The target was the N-terminal region of a binding domain-containing protein from Flavobacterium, and the binder was an 89-residue miniprotein.

Target sequence: MKTRFLSTLFTMLSFLIISCSSDQNDGGGAIGGGGDPIKLSNKKVTFSSEANSVTITSQSKWWKISDIRINDERFGFNSEIAAQQSFVLQYNEFKIERKEGTTIIININKNTTNQDRNLIVTLQEGNYYDNINIIQSK

Starting binder: QKYYYIFLVFKVGGKGSKSTILELKFDSEEEAELVLKYINEDEDGQALYNKLRSKIEAAGGKLSPEEEQKIADEFKKEFLAFVEKKEAQ

Modelled complex:
Amino acid sequence: MKTRFLSTLFTMLSFLIISCSSDQNDGGGAIGGGGDPIKLSNKKVTFSSEANSVTITSQSKWWKISDIRINDERFGFNSEIAAQQSFVLQYNEFKIERKEGTTIIININKNTTNQDRNLIVTLQEGNYYDNINIIQSK
Amino acid sequence: QKYYYIFLVFKVGGKGSKSTILELKFDSEEEAELVLKYINEDEDGQALYNKLRSKIEAAGGKLSPEEEQKIADEFKKEFLAFVEKKEAQ
Repeated sequence: MKTRFLSTLFTMLSFLIISCSSDQNDGGGAIGGGGDPIKLSNKKVTFSSEANSVTITSQSKWWKISDIRINDERFGFNSEIAAQQSFVLQYNEFKIERKEGTTIIININKNTTNQDRNLIVTLQEGNYYDNINIIQSK
Repeated sequence: QKYYYIFLVFKVGGKGSKSTILELKFDSEEEAELVLKYINEDEDGQALYNKLRSKIEAAGGKLSPEEEQKIADEFKKEFLAFVEKKEAQ
């Protein structure tokens, strides 16, 4: 039964995307000057070791999450869920919430490790990729 | 009918090798948000969540989809009862 697979509001959109921004090396290979369909309000956030949160907006609702990592460690997710316009992904270390397609709320718990944590959430729309980087001090 | 989903994601079998994902389905956004609030902000809610995590981790990724859903349903039922009790105080 497909009760776990709600209607996917997303269609895969293929874009020919070329980027020339100063952030181009952080974007995972996206290319295109005026071709950024996502237009994140913020891509890099720095926190102390304390628990914290950030709200980020996009101008597109047609992206999906394609990767989630802290440093070099990947975190699993269901790809069909990550394409929905509203969801909550709750992990032990952090939470990612998407509301109404364009609002992304990320909470990260206090860093009790002896290492800085770089939470990287990769978004994909068609062939365009972008990252949200949350750097949390030890 | 519109449903609200919380996906609880647990690493099993050590770091990064495998994840167990439990789906919690709610009829209302308010109910789902209360569950998230108590999981993240309430000491007793956190204890229930951590008990679930220990159970899932002990299973080591060996649960069938049917067993996963049964555990998710039982947790949801237990947690909502806990939330109801807390809200009545």

The site on the target ran from a loop around Glu73 and Phe75, past Ile81 on a helix, to a strand carrying Val88 to Gln90 and the loop beyond it, with Tyr91 and Asn92. The binder's first strand paired with that target strand through backbone hydrogen bonds, while its second strand and two helices touched the surroundings. Every structure and outcome we'll discuss came from prediction, and none was measured in a lab.

## Variant 1: Y3P

We tried Y3P, and binding to the target rose sharply, according to the model. Binder position 3 sat in a loop just before the first strand, where neither tyrosine nor proline made a lasting contact with the target. Elsewhere, the binder's Lys11 gained a hydrogen bond to the backbone of target Arg74. Binder Glu29 formed a salt bridge with target Lys99, though it also approached the like-charged Glu97. Proline restricts the backbone and may have helped position the strand, but the local contacts didn't explain the gain. This became the current lead.

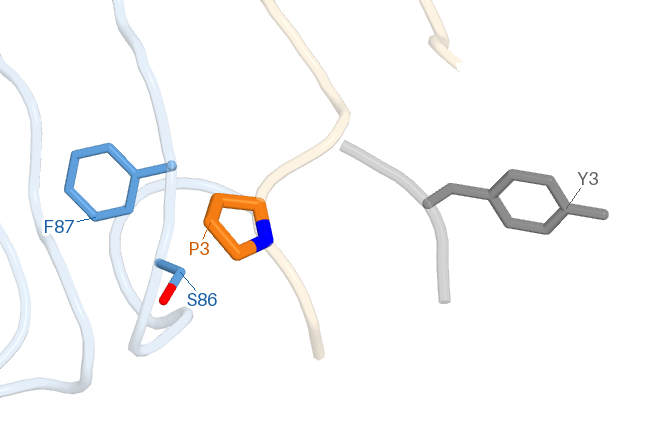
Y3P near target Ser86 and Phe87, with the old binder laid onto the new pose, the old side chain in gray, the new in orange and target residues in blue. The close-ups each come from a single predicted structure, whose polar contacts are dashed; a bond that most other predictions lack is treated as absent in the text.

## Variant 2: F7L

The predicted effect of F7L on binding was strongly negative. Phe7, on the binder's first strand, had rested against target Ile81 and Leu89, with its backbone bonded to Val88 and Gln90. Leucine kept all of that and also touched target Asn78, which binder Ile21 no longer reached. Binder Tyr5 and Glu23 even gained contacts, so the loss had no obvious source. Perhaps a flat aromatic ring covered this hydrophobic patch better. We kept Phe7.

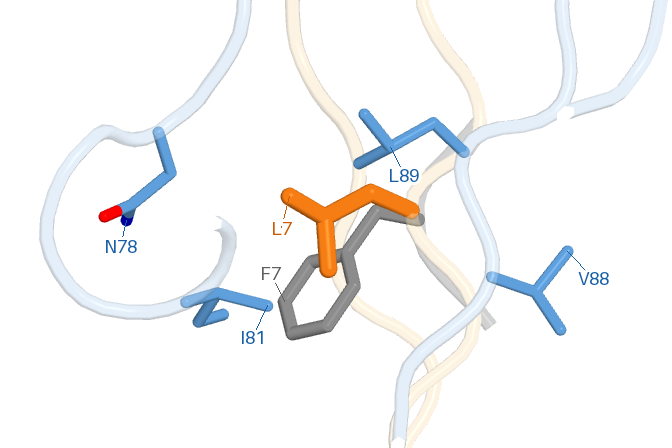
F7L beside target Asn78, Ile81, Val88 and Leu89.

## Variant 3: K11N

Under K11N, the modelled interface became stronger. Lys11, further along the binder's first strand, had formed a salt bridge with target Glu73. Asparagine replaced that with a hydrogen bond, while still bonding to the Arg74 backbone and touching Phe75. Binder Lys15 gained a salt bridge with target Asp72, and binder Val9 met Gly76. Binder Glu29 lost its bridge to Lys99, but both it and Glu33 escaped the repulsion of target Glu97. A short amide may have let the target loop fit more snugly. The current lead now carried Y3P and K11N.

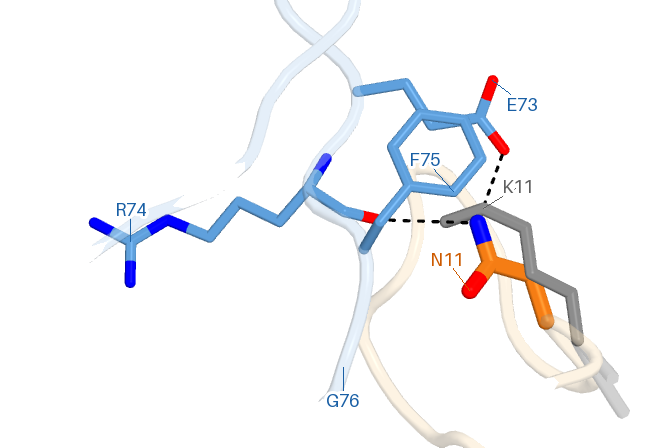
K11N against the target loop from Glu73 to Gly76.

## Variant 4: F10I

Here was the takeaway for F10I: predicted binding deteriorated badly. Phe10, on the binder's first strand, had only grazed target Asn92, yet with isoleucine the model couldn't place the binder reliably. So little contact hardly explained the loss, and the ring may instead have supported the binder's own fold. Phe10 stayed.

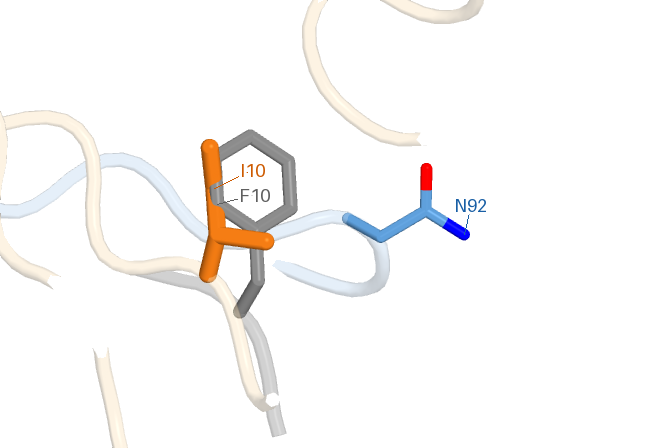
F10I near target Asn92.

## Variant 5: R53K

R53K gave a much worse binder in the prediction. Arg53, on the binder's second helix, had lain against target Asn92, and lysine did too, though binder Lys15 lost its close fit with target Asp72. The positive charge was preserved, so charge alone seemed insufficient. Arginine's broad, flat guanidinium group may have mattered, and we kept it.

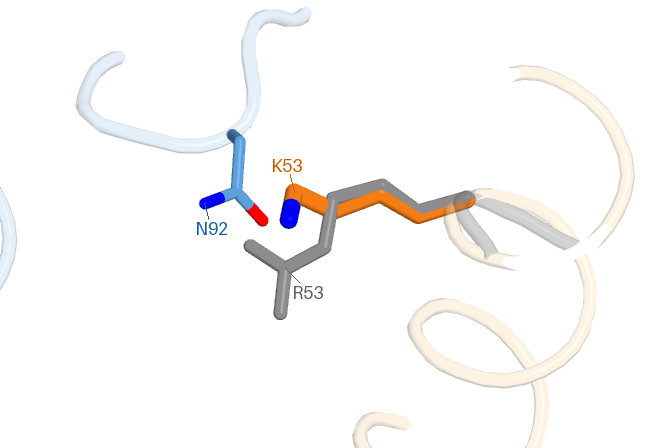
R53K beside target Asn92.

## Variant 6: F7L

Now, when it came to F7L, this time in a lead containing Asn11, predicted binding got far worse. Phenylalanine had covered target Ile81 and Leu89 within the paired strands, whereas leucine left the model unsure how the proteins met. This again suggested that hydrophobicity alone wasn't enough at binder position 7. The current lead stood.

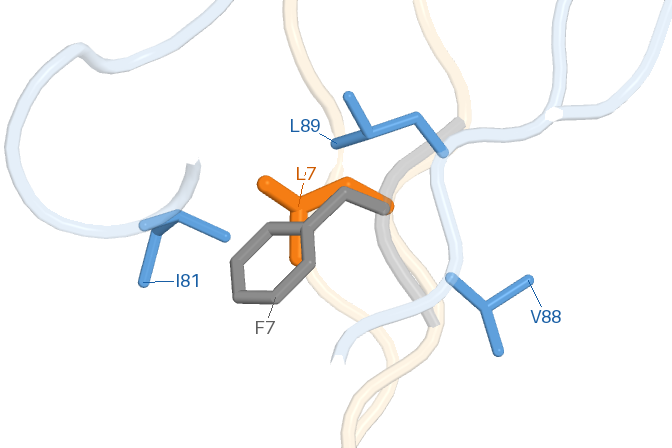
F7L with target Ile81, Val88 and Leu89, the variant laid onto the earlier design's pose.

## Variant 7: F7V

We tried F7V, and modelled binding dropped steeply. Valine suits strands, and it preserved both the backbone pairing and the contacts with target Ile81 and Leu89. As in the first leucine variant, binder Tyr5 reached Ile81 and Val88, and Glu23 bonded to Asn78. However, binder Asn11 and Lys15 lost their hydrogen bonds to the target's Arg74 backbone, and Tyr49 loosened against Asn92. The smaller side chain may have let the binder shift. We discarded the change.

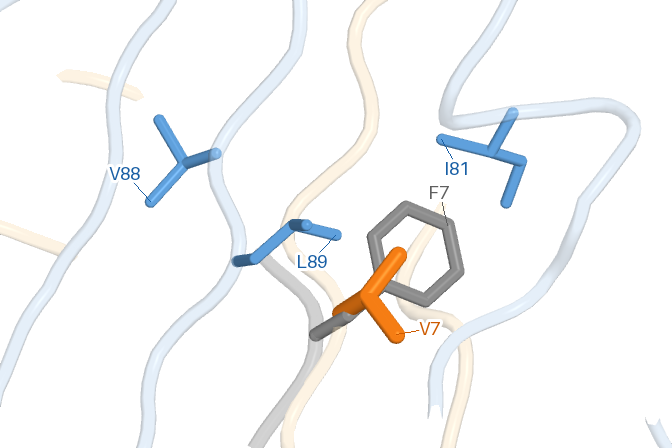
F7V beside target Ile81, Val88 and Leu89.

## Variant 8: N11A

The computed effect of N11A on binding was heavily negative. Binder Asn11 had hydrogen-bonded to target Glu73 and the Arg74 backbone while leaning on Phe75. Alanine's methyl group can make no hydrogen bonds, which plausibly explained why no dependable complex emerged. Asn11 remained.

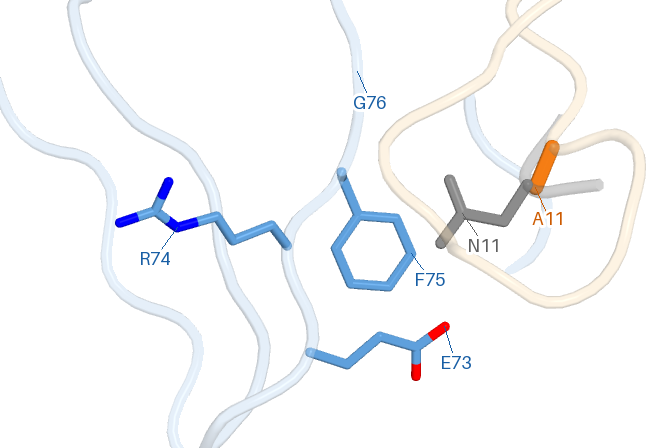
N11A facing target Glu73, Arg74, Phe75 and Gly76.

## Variant 9: N11W

Under N11W, the predicted interface became much weaker. In place of asparagine's bonds to target Glu73 and Arg74, we got a binder whose placement was uncertain. Tryptophan's rigid rings probably couldn't follow the loop as a compact asparagine or a flexible lysine could. The change was dropped.

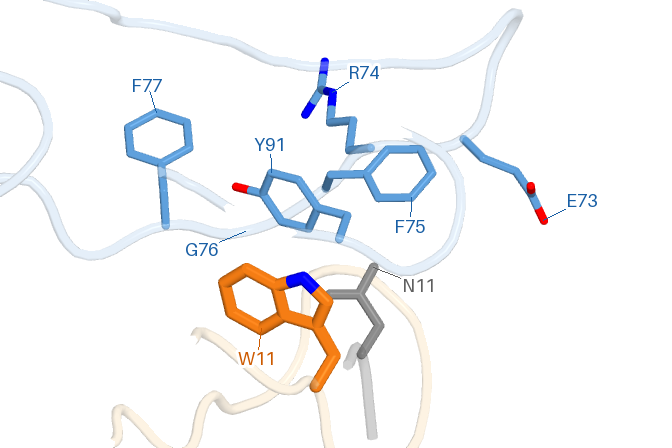
N11W among target Glu73 to Phe77 and Tyr91.

## Variant 10: I39V

The takeaway for I39V was that predicted binding deteriorated. Ile39, on the binder's first helix, had pressed against target Gln90. Valine, one carbon smaller, only brushed it, presumably leaving a looser fit beside the paired strands. We retained isoleucine.

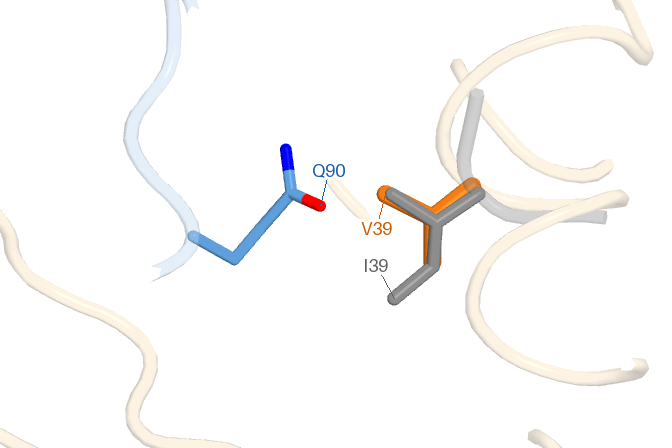
I39V next to target Gln90.

## Variant 11: R53Q

R53Q made a far worse binder, by the model's estimate. Where the binder's arginine had lain along target Asn92, the shorter, neutral glutamine scarcely reached it. Binder Lys15 again loosened against target Asp72, and Glu33 came close to the like-charged Glu97. Reach may have contributed, though lysine had reached Asn92 and also fared poorly. Arg53 stayed.

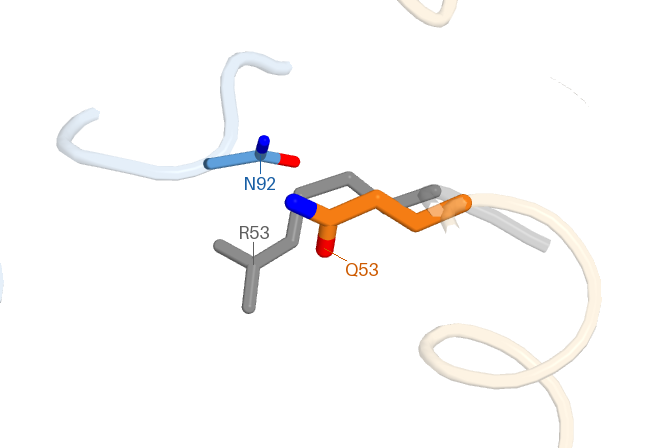
R53Q near target Asn92.

## Variant 12: G16Q

When it came to G16Q, expected binding got much worse. Gly16, in the loop between the binder's first two strands, had lightly touched target Glu73 and Arg74, while glutamine held no persistent contact. Its neighbour Lys15 lost both the salt bridge to target Asp72 and the backbone bond to Arg74. Glycine permits backbone angles that other residues resist, so the loop may have needed it to hold its shape. We kept glycine.

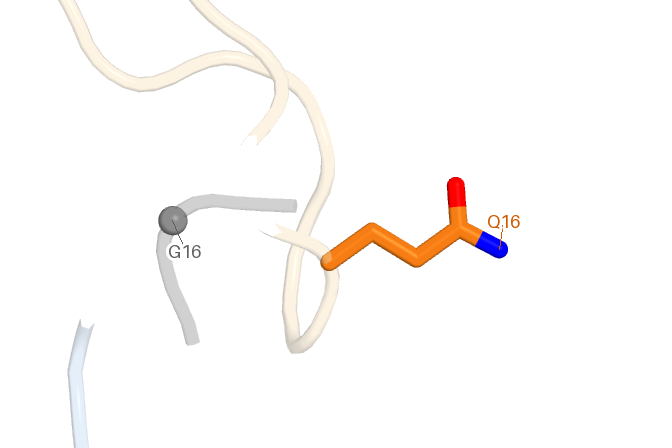
G16Q, with the old binder laid onto the new pose and no target residue close enough to be drawn.

## Variant 13: Y49L

We tried Y49L, and binding held roughly steady in the model. Tyr49, on the binder's second helix, had touched target Asn92 and hydrogen-bonded to its side chain and backbone. Leucine lacks the hydroxyl, but stayed against Asn92 with a hydrogen bond involving the backbone. Binder Phe10 settled onto Asn92, and binder Asn40 onto target Lys95 and Asn107. Meanwhile, binder Phe7 lost target Leu89, and Lys15 lost Asp72. These shifts may have cancelled out, and the current lead kept its tyrosine.

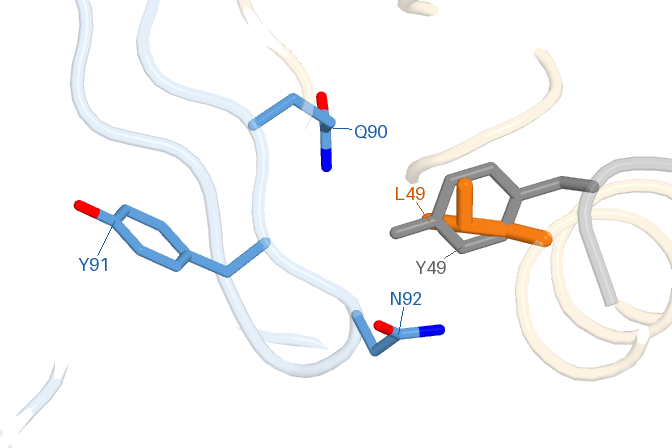
Y49L beside target Gln90, Tyr91 and Asn92.

## Variant 14: S19R

The effect of S19R on predicted binding was severely negative. Ser19, on the binder's second strand, had hydrogen-bonded to the backbone of target Gly76. With arginine, the model found no convincing arrangement. A serine bonded to a backbone sits close to it, so there was probably too little room for a long, charged side chain. Ser19 was retained.

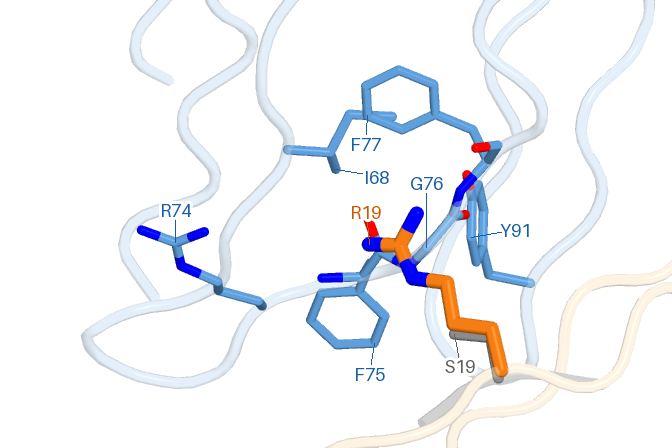
S19R near target Arg74 to Phe77, Ile68 and Tyr91, the variant laid onto the earlier design's pose.

## Variant 15: V9T

Under V9T, the computed interface became far weaker. Val9, on the binder's first strand, had nestled against target Gly76 and Tyr91 while its backbone paired with Gln90. Threonine has nearly the same shape, yet it yielded no trustworthy docking. Its hydroxyl was probably costly to bury where a methyl group had been. We stayed with valine.

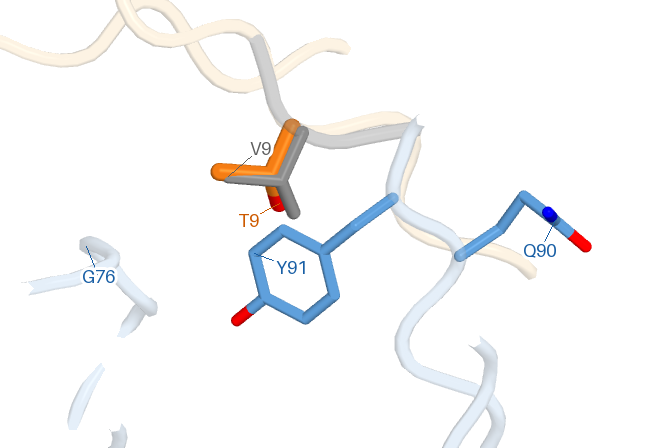
V9T beside target Gly76, Gln90 and Tyr91.

## Variant 16: R53M

Our takeaway for R53M was that modelled binding deteriorated greatly. The binder's arginine had rested on target Asn92, but with methionine, long and nonpolar, the whole placement became doubtful. Alongside lysine and glutamine, this suggested that neither length, charge nor polarity alone could replace the guanidinium group. The current lead was unchanged.

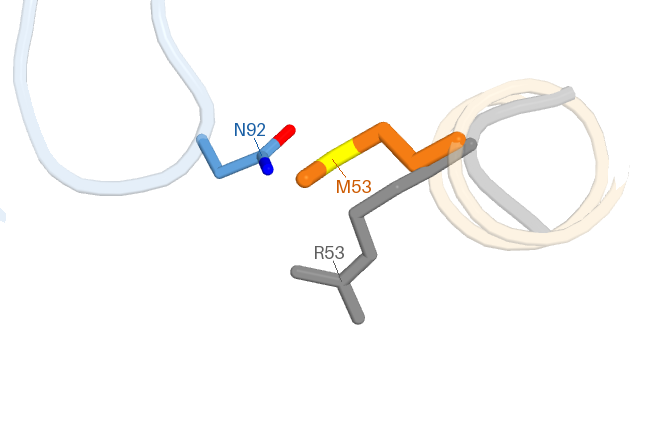
R53M near target Asn92, the variant laid onto the earlier design's pose.

## Variant 17: F7Y

F7Y gave a better binder, as predicted by the model. Like phenylalanine, the binder's tyrosine covered target Ile81 and Leu89 and kept the backbone bonds to Val88 and Gln90. Its hydroxyl had no evident partner on the target, so the contacts didn't account for the gain. The result did fit a preference for an aromatic ring, and we carried the change forward.

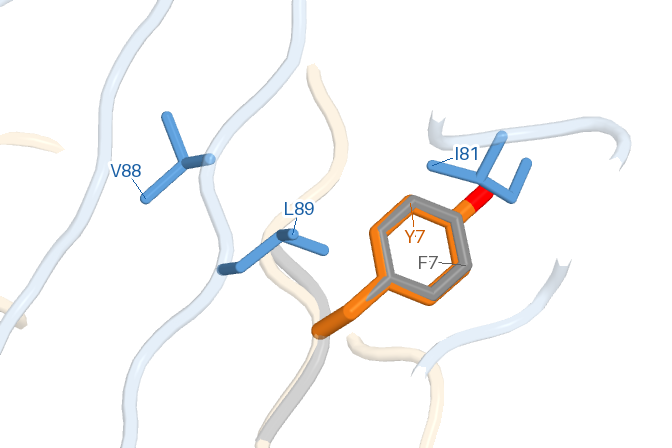
F7Y against target Ile81, Val88 and Leu89.

## The design and its target

The best design combined Y3P, K11N and F7Y. It was predicted to bind far better than the starting design, with a confidently modelled interface.

Final binder: QKPYYIYLVFNVGGKGSKSTILELKFDSEEEAELVLKYINEDEDGQALYNKLRSKIEAAGGKLSPEEEQKIADEFKKEFLAFVEKKEAQ

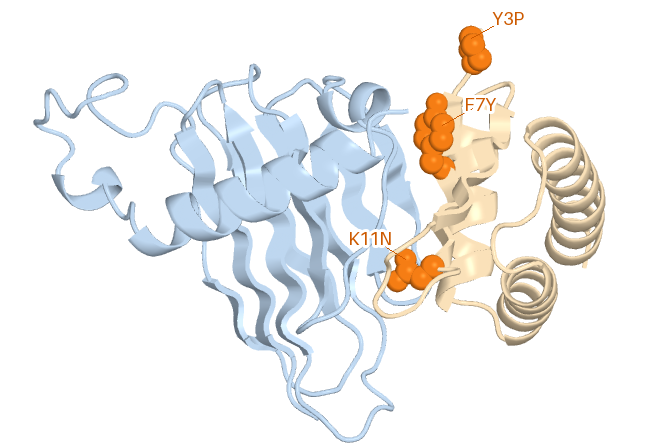
The whole final complex, with the target in pale blue, the binder in pale orange and the side chains that differ from the start as orange spheres.

So what did this target want? The predictions favored a binder strand paired with target Val88 and Gln90, carrying an aromatic ring at position 7 over Ile81 and Leu89, and nonpolar valine at 9 against Gly76 and Tyr91. Facing the target loop from Glu73 to Gly76, they favored compact hydrogen-bonding side chains, Asn11 and Ser19, with Gly16 in the binder loop between them. On the binder's helices, they preferred Ile39 by target Gln90 and Arg53 by Asn92, while position 49 accepted tyrosine or leucine. Binder Pro3 and Phe10 mattered despite little or no contact, possibly by shaping the binder itself.

The predictions argued against leucine or valine at binder position 7, a hydroxyl at 9, alanine or tryptophan at 11, and long side chains at 16 or 19. Even conservative changes, such as lysine for Arg53 or valine for Ile39, were expected to weaken binding.